# Reshaping a nanobody against a Knoellia PqqD family protein

The target, a PqqD family protein from Knoellia (possibly one domain of it): MKVQRRQDQVVDWLSRDGETIVLARRSIVRLSDVGAAVFALTERPVDIEDLARGLEAEFGPPGSGSALAATTDAVTELVRHGVVRRSE

The starting binder, a 115-residue nanobody: QVQLVESGGALVQPGGSLRLSCAASGFTIINSRVRWYRQAPGKEREWVAGMSAAGDWLSYEDSVKGRFTISRDDARNTVYLQMNSLKPEDTAVYYCNVRNDGEYWGQGTQVTVSS

A model of the two together, with the target as the first chain:
């Protein structure tokens, strides 16, 4: 499974003070710092397991569950907001 | 004036509990990444626990997982570390770290776990 930024929906974005705000075609999405890391790492398609390694390197091993599970939750949230998509 | 001040460090018996506090002044911890580090004598400072700015990613070093809990109270501008089932190897100076556009450290609080 790969994850990529929805290039067709993302118009612009601004990062300031640890926040990232994404201007999409139909919404303004405020990203958490985890969401911003997903956004930054998915400019090109990335395997979700590699994404999980990247997040674990930045945020540390999660307190419960796996880095993959925590990454999947973060990706699901960004998919719901139309910021990233999943692909094969 | 920007400041982080840790408190709550004490001498405690093995199996005991402590709650560390880290109060920020001169800036808000809202939208900040928060972490606890510790440094035992003769060792390098090591990461202990962390919380992402939104609180949607909590992380713990393996030896403290299940025993320590990081939390925050944005209204009181304070970060916490609840430490349960303390062991002698938890003996260290504990440091609070807050990161947003800048990075801030406290001066540390001593935790000693001994019979």
């Amino acid at each position: 499974m790969k994850v990529q930024r929805r290039q067709d929906q993302v118009v612009d974005w601004l990062s300031r003070d640890g926040e990232t705000i994404v201007l999409a075609r139909r919404s303004i999405v405020r990203l958490s710092d985890v969401g911003a890391a997903v956004f930054a790492l998915t400019e090109r398609p990335v395997d979700i397991e590699d994404l999980a390694r990247g997040l674990e390197a930045e945020f540390g091993p999660p307190g419960s569950g796996s880095a993959l599970a925590a990454t999947t939750d973060a990706v699901t949230e960004l998919v719901r907001h139309g910021v990233v998509r999943r692909s094969e | 004036q920007v400041q982080l001040v840790e408190s709550g460090g004490a001498l405690v018996q093995p199996g005991g509990s402590l709650r560390l506090s880290c109060a920020a002044s001169g800036f808000t911890i809202i939208n900040s990444r928060v972490r606890w580090y510790r440094q035992a004598p003769g060792k390098e400072r090591e990461w202990v626990a962390g919380m992402s700015a939104a609180g949607d990613w909590l992380s713990y070093e393996d030896s403290v997982k299940g025993r320590f809990t990081i939390s925050r109270d944005d209204a009181r501008n304070t970060v916490y570390l609840q430490m349960n089932s303390l062991k002698p190897e938890d003996t260290a100076v504990y440091y609070c770290n807050v990161r947003n556009d800048g990075e801030y450290w406290g001066q540390g609080t001593q935790v000693t776990v001994s019979s």

Residues are numbered sequentially along each chain, without an antibody numbering scheme. The site ran from the target's Asp17 and Glu19, past Ser32, Asp33 and Val34, to a helix ending in Glu58 and Phe59 and the loop from Gly60 to Gly63. The nanobody met this acidic surface with all three CDRs and some framework.

Each trial edited the parent sequence, meaning the best design so far, and was compared with it. All structures and outcomes came from a model's predictions, and none was measured.

## The end of CDR1

Trial 1, R35Y, left the calculation essentially unmoved. The binder's Arg35 had hydrogen-bonded to the backbone of the target's Glu58, whereas tyrosine only grazed that residue. The bond appeared dispensable here, and the parent sequence stayed.

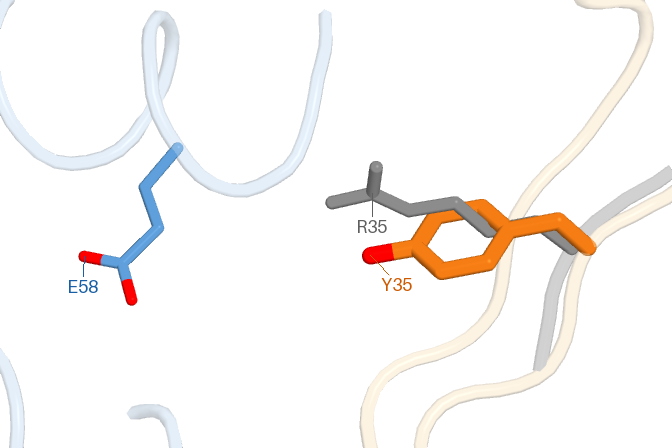
R35Y beside the target's Glu58, with the old side chain gray, the new one orange and target residues blue. Dashes in these pictures mark polar contacts in a single prediction; a bond that most other predictions lack is treated as absent in the text.

## CDR2 and its surroundings

In trial 2, L58F was disfavored by the calculation. The binder's Leu58 had made a backbone-to-backbone hydrogen bond with the target's Gly63, and the variant had no reliable pose. Phenylalanine has the same backbone groups, so the contacts did not explain the result.

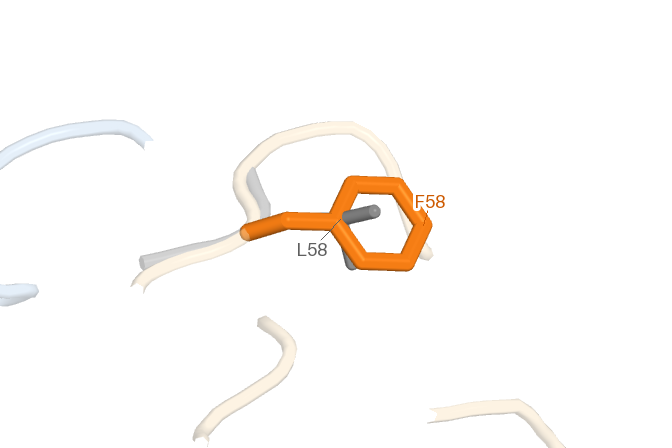
L58F, with no target residue near enough to draw.

Trial 3 introduced D56K, which was less likely to bind, by the model. The binder's Asp56 had hydrogen-bonded to the target's Ser32 and rested against its Val34, close to the like-charged Asp33. Lysine would remove that repulsion, yet the model could not place the variant with confidence. Local fit may have mattered more than charge.

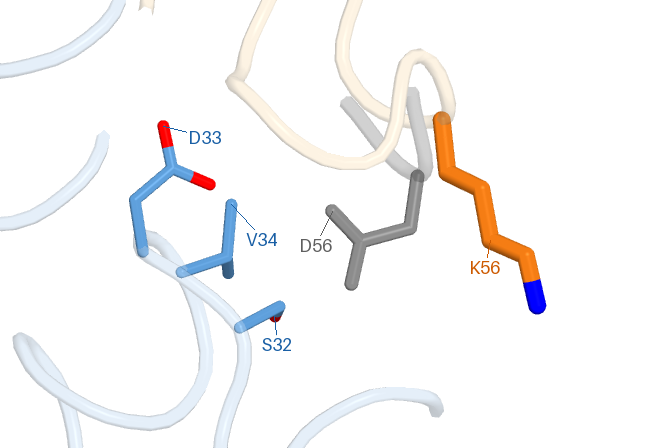
D56K with the target's Ser32, Asp33 and Val34.

The calculation disfavored W57M in trial 4. The binder's Trp57 had nestled among the target's Val34, Leu55, Phe59, Pro62 and Ala70, and hydrogen-bonded to the Gly60 backbone. Methionine, which gave no dependable pose, is hydrophobic but lacks both the broad ring and the NH donor that probably suited this pocket.

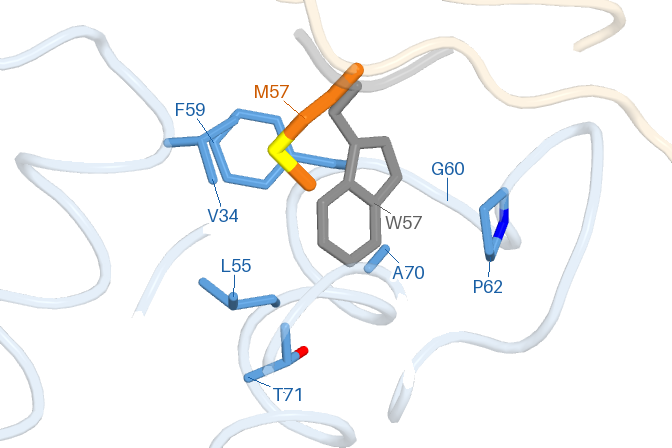
W57M overlaid on the parent pose, among target residues including Val34, Leu55, Phe59 and Pro62.

D56G, in trial 5, made binding less likely in the model and left the pose uncertain. Glycine removed the binder's charge near the target's Asp33, but also the side chain that had met Ser32 and Val34. Relieving the repulsion was again not enough.

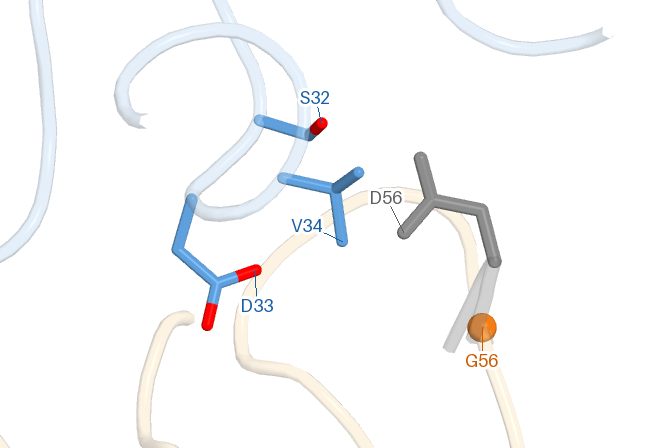
D56G overlaid on the parent pose, beside the target's Ser32, Asp33 and Val34.

Trial 6 tested W57I, and the calculation went against it. No convincing complex emerged. Compact, branched isoleucine presumably could not span the target pocket as the binder's tryptophan had, and it offered no side-chain bond to Gly60.

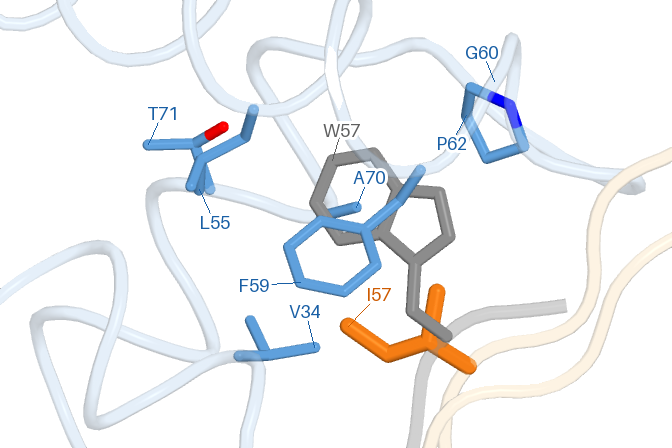
W57I overlaid on the parent pose, with target residues including Val34, Phe59, Gly60 and Ala70.

With V34L in the binder's CDR1, trial 7 was about as likely to bind as the parent sequence, by the model. Neither side chain touched the target consistently. The neighboring Arg35 lost its bond to the target's Glu58 backbone, again at no evident cost. The edit was not kept.

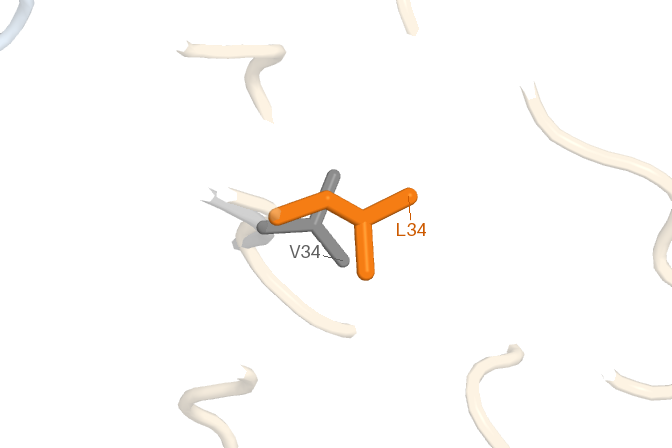
The binder's V34L edit, with no target residue within drawing range.

Trial 8, D56Y, was disfavored, and its pose was unresolved. A large aromatic residue had now fared like lysine and glycine in place of the binder's Asp56. Together they suggested that a short, polar side chain fitted best beside the target's Ser32 and Val34.

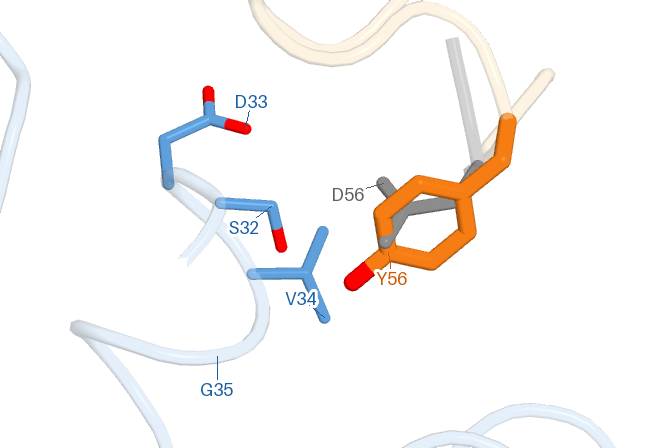
D56Y overlaid on the parent pose, near the target's Ser32, Asp33, Val34 and Gly35.

## CDR3

Trial 9 combined R99K and N100R, and the pair was more likely to bind, by the model. Neither CDR3 position had held a steady contact before. Lys99 still had none, but Arg100 lay against the target's Asp17 and Gly18, and the binder's Ser59 gained a hydrogen bond to the target's Pro61 backbone. A long, positive side chain plausibly suited that acidic loop, though neither edit was tested alone. Both entered the parent sequence.

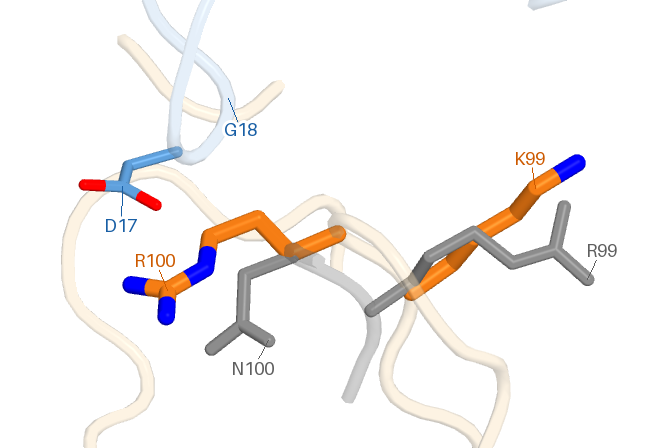
R99K and N100R with the target's Asp17 and Gly18.

## Along the CDR2 and CDR1 face

W57F was strongly disfavored by the calculation in trial 10, with no trustworthy pose. Phenylalanine kept an aromatic ring for the target's hydrophobic pocket, but it is smaller than tryptophan and cannot donate the bond to Gly60. Aromatic character alone seemed insufficient.

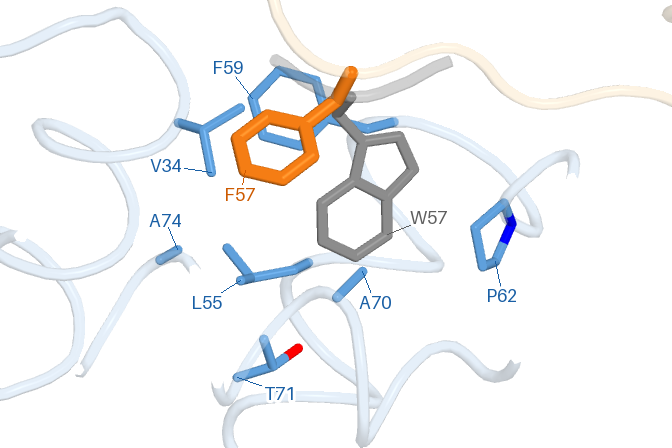
W57F overlaid on the parent pose, among target residues including Val34, Leu55, Phe59 and Ala70.

In trial 11, S59G lowered the modelled likelihood of binding. The binder's Ser59 had hydrogen-bonded to the backbone of the target's Phe59 and Pro61 while touching Gly60. The glycine variant could not be docked reliably, perhaps because it lacked a hydroxyl to meet that exposed backbone.

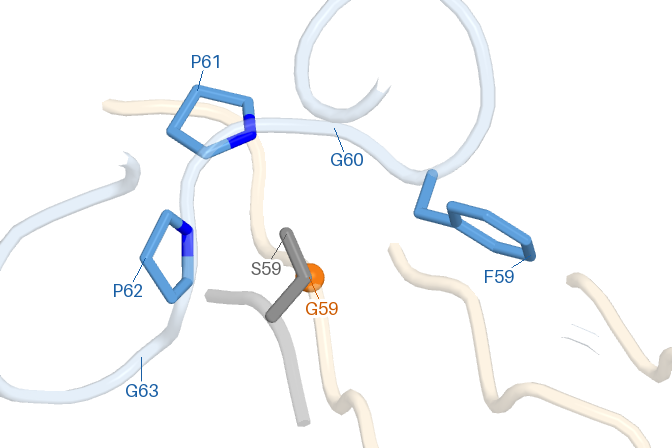
S59G beside the target's stretch from Phe59 to Gly63.

Trial 12 made N31Y in CDR1, which the calculation disfavored. The binder's Asn31 had leaned on the target's Glu19 and hydrogen-bonded to it, while the variant's placement was uncertain. Tyrosine can also donate a bond, but its hydroxyl may have reached too far.

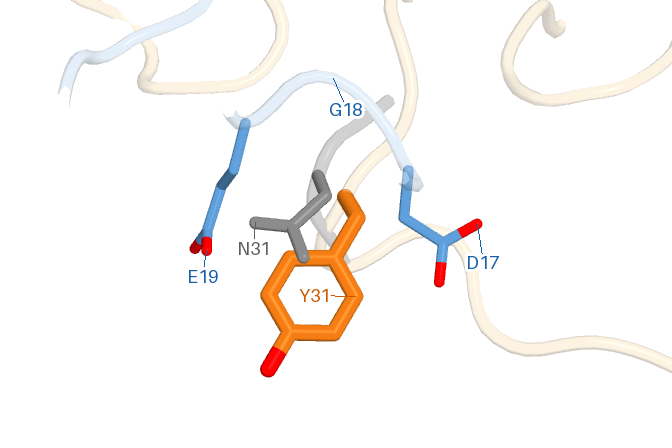
N31Y near the target's Asp17, Gly18 and Glu19.

A53N, in trial 13, was favored and joined the parent sequence. The binder's Ala53 had touched the target's Asp33 and bonded to it through its own backbone. Asparagine kept both contacts, reached Ser32, and added hydrogen bonds to the backbone of Gly18 and Asp33, apparently bridging two target segments. That seemed to outweigh the loss of two bonds elsewhere, from the binder's Asp56 to Ser32 and from its Ser59 to Pro61.

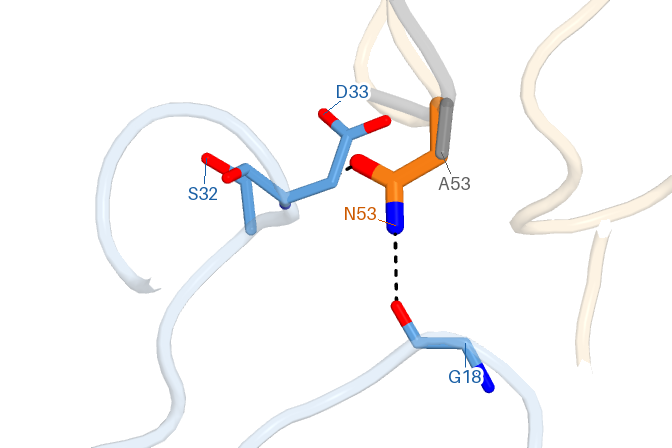
A53N with the target's Gly18, Ser32 and Asp33.

Trial 14 followed with N53L, which was far less likely to bind, by the model, and gave no credible pose. Leucine is close to asparagine in size but cannot make its side-chain bonds to the target's Gly18 and Asp33. This pointed to polarity as the useful property.

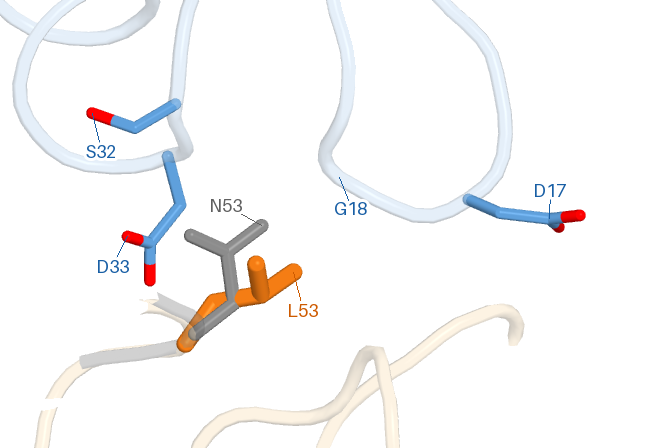
N53L near the target's Asp17, Gly18, Ser32 and Asp33.

Trial 15 repeated W57F on the updated parent sequence, and the calculation again rejected it by a wide margin. The binder's Trp57 by then also touched the target's Ala67. Phenylalanine once more produced no settled complex, consistent with a need for tryptophan's size, its donor, or both.

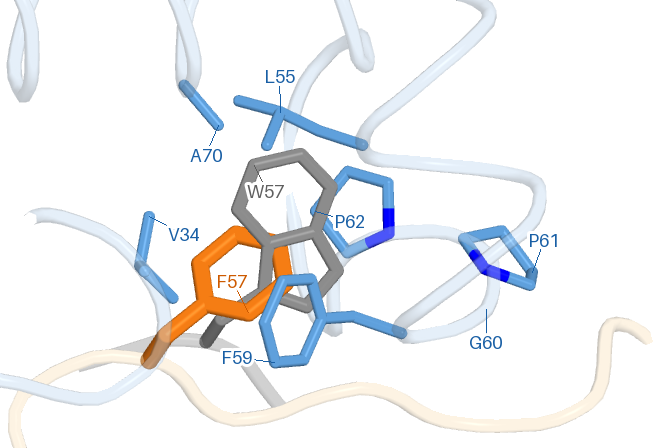
W57F among target residues including Val34, Leu55, Phe59, Gly60 and Pro62.

S52Y sharply reduced the predicted chance of binding in trial 16. The binder's small Ser52 had sat against the target's Phe59, and the model found no firm arrangement for the variant. There was probably too little room for another ring.

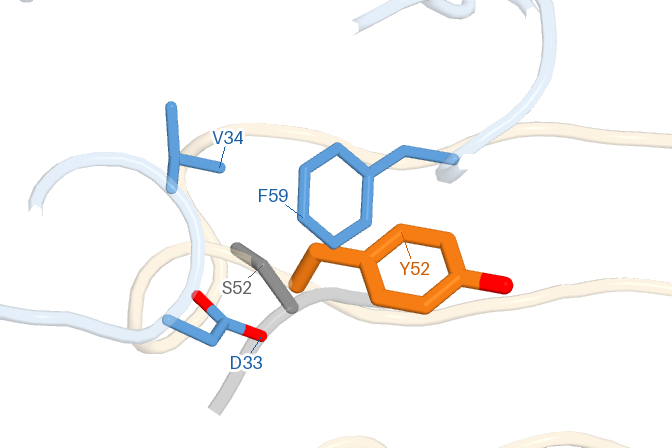
S52Y beside the target's Asp33, Val34 and Phe59.

In trial 17, A54W was more likely to bind, by the model, and was carried forward. The binder's Ala54 had only brushed the target's Ser32. Tryptophan spread across Arg30, Leu31 and Ser32, and the binder's Asp56 regained its bond to Ser32. The ring appeared to cover surface that alanine had left unused.

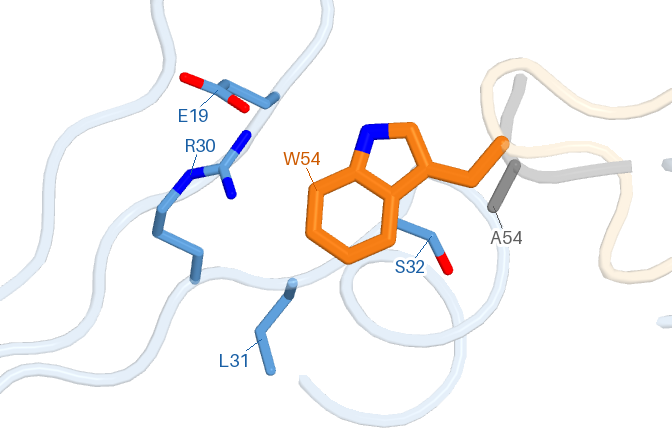
A54W with the target's Glu19, Arg30, Leu31 and Ser32.

Trial 18 retried N53L, now beside Trp54, and it was heavily disfavored. This time there was a pose to inspect. Leucine touched the target's Glu19 and Asp33 and kept the bond from its own backbone, but the side-chain bonds to Gly18 and Asp33 were gone. Elsewhere, the binder's Asn31 recovered a bond to Glu19, and its Trp47 lost contact with Gly60. The missing side-chain bonds remained the likeliest explanation.

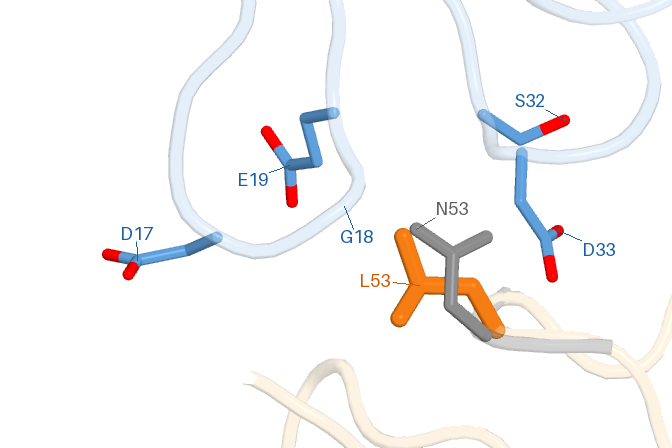
N53L with the target's Asp17, Gly18, Glu19, Ser32 and Asp33.

The calculation favored R33S in trial 19, and the edit was kept. The binder's Arg33 had formed salt bridges with the target's Asp33 and Glu58 and lain against Phe59, whereas serine scarcely reached Asp33. However, the binder's Arg35 gained a salt bridge with Glu58, Asn31 regained its bond to Glu19, and framework Trp47 traded contact with the target's Pro61 for Phe59. Removing a bulky side chain may have let its neighbors settle more closely.

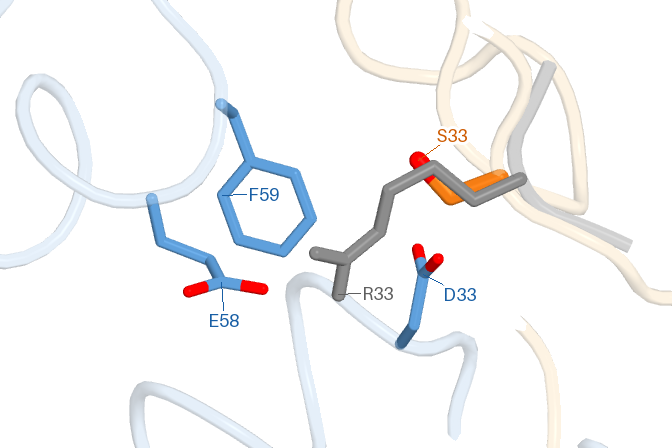
R33S near the target's Asp33, Glu58 and Phe59.

## The whole interface

The best design carried R33S, A53N, A54W, R99K and N100R: QVQLVESGGALVQPGGSLRLSCAASGFTIINSSVRWYRQAPGKEREWVAGMSNWGDWLSYEDSVKGRFTISRDDARNTVYLQMNSLKPEDTAVYYCNVKRDGEYWGQGTQVTVSS

By the model, it was far more likely to bind than the starting nanobody, and its interface was predicted with confidence. Its Lys99 and Arg100 formed salt bridges with the target's Glu58 and Asp17, respectively.

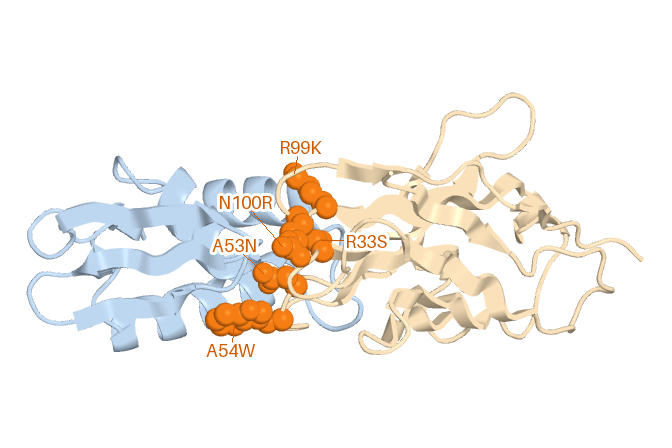
The final complex, with the target pale blue, the binder pale orange and the changed side chains as orange spheres.

Against this target, the predictions favored a binder built around CDR2. It needed tryptophan at 57 for the hydrophobic pocket, asparagine at 53 to bridge the target's Gly18 and Asp33, and a broad ring at 54 to cover Arg30 through Ser32. Short, polar residues suited binder positions 31, 33, 52, 56 and 59. Positive side chains at 35, 99 and 100 met the target's acids, although their individual value was not established. The binder's Leu58, Tyr60 and Lys65 held the target's Pro61 to Gly63 loop through its backbone.

The predictions argued against a smaller residue at binder position 57, leucine at 53, glycine at 56 or 59, and aromatic bulk at 31, 52, 56 or 58. They also cautioned against choosing by charge alone: on this acidic surface, Asp56 was preferred to lysine, and serine at 33 to a salt-bridging arginine.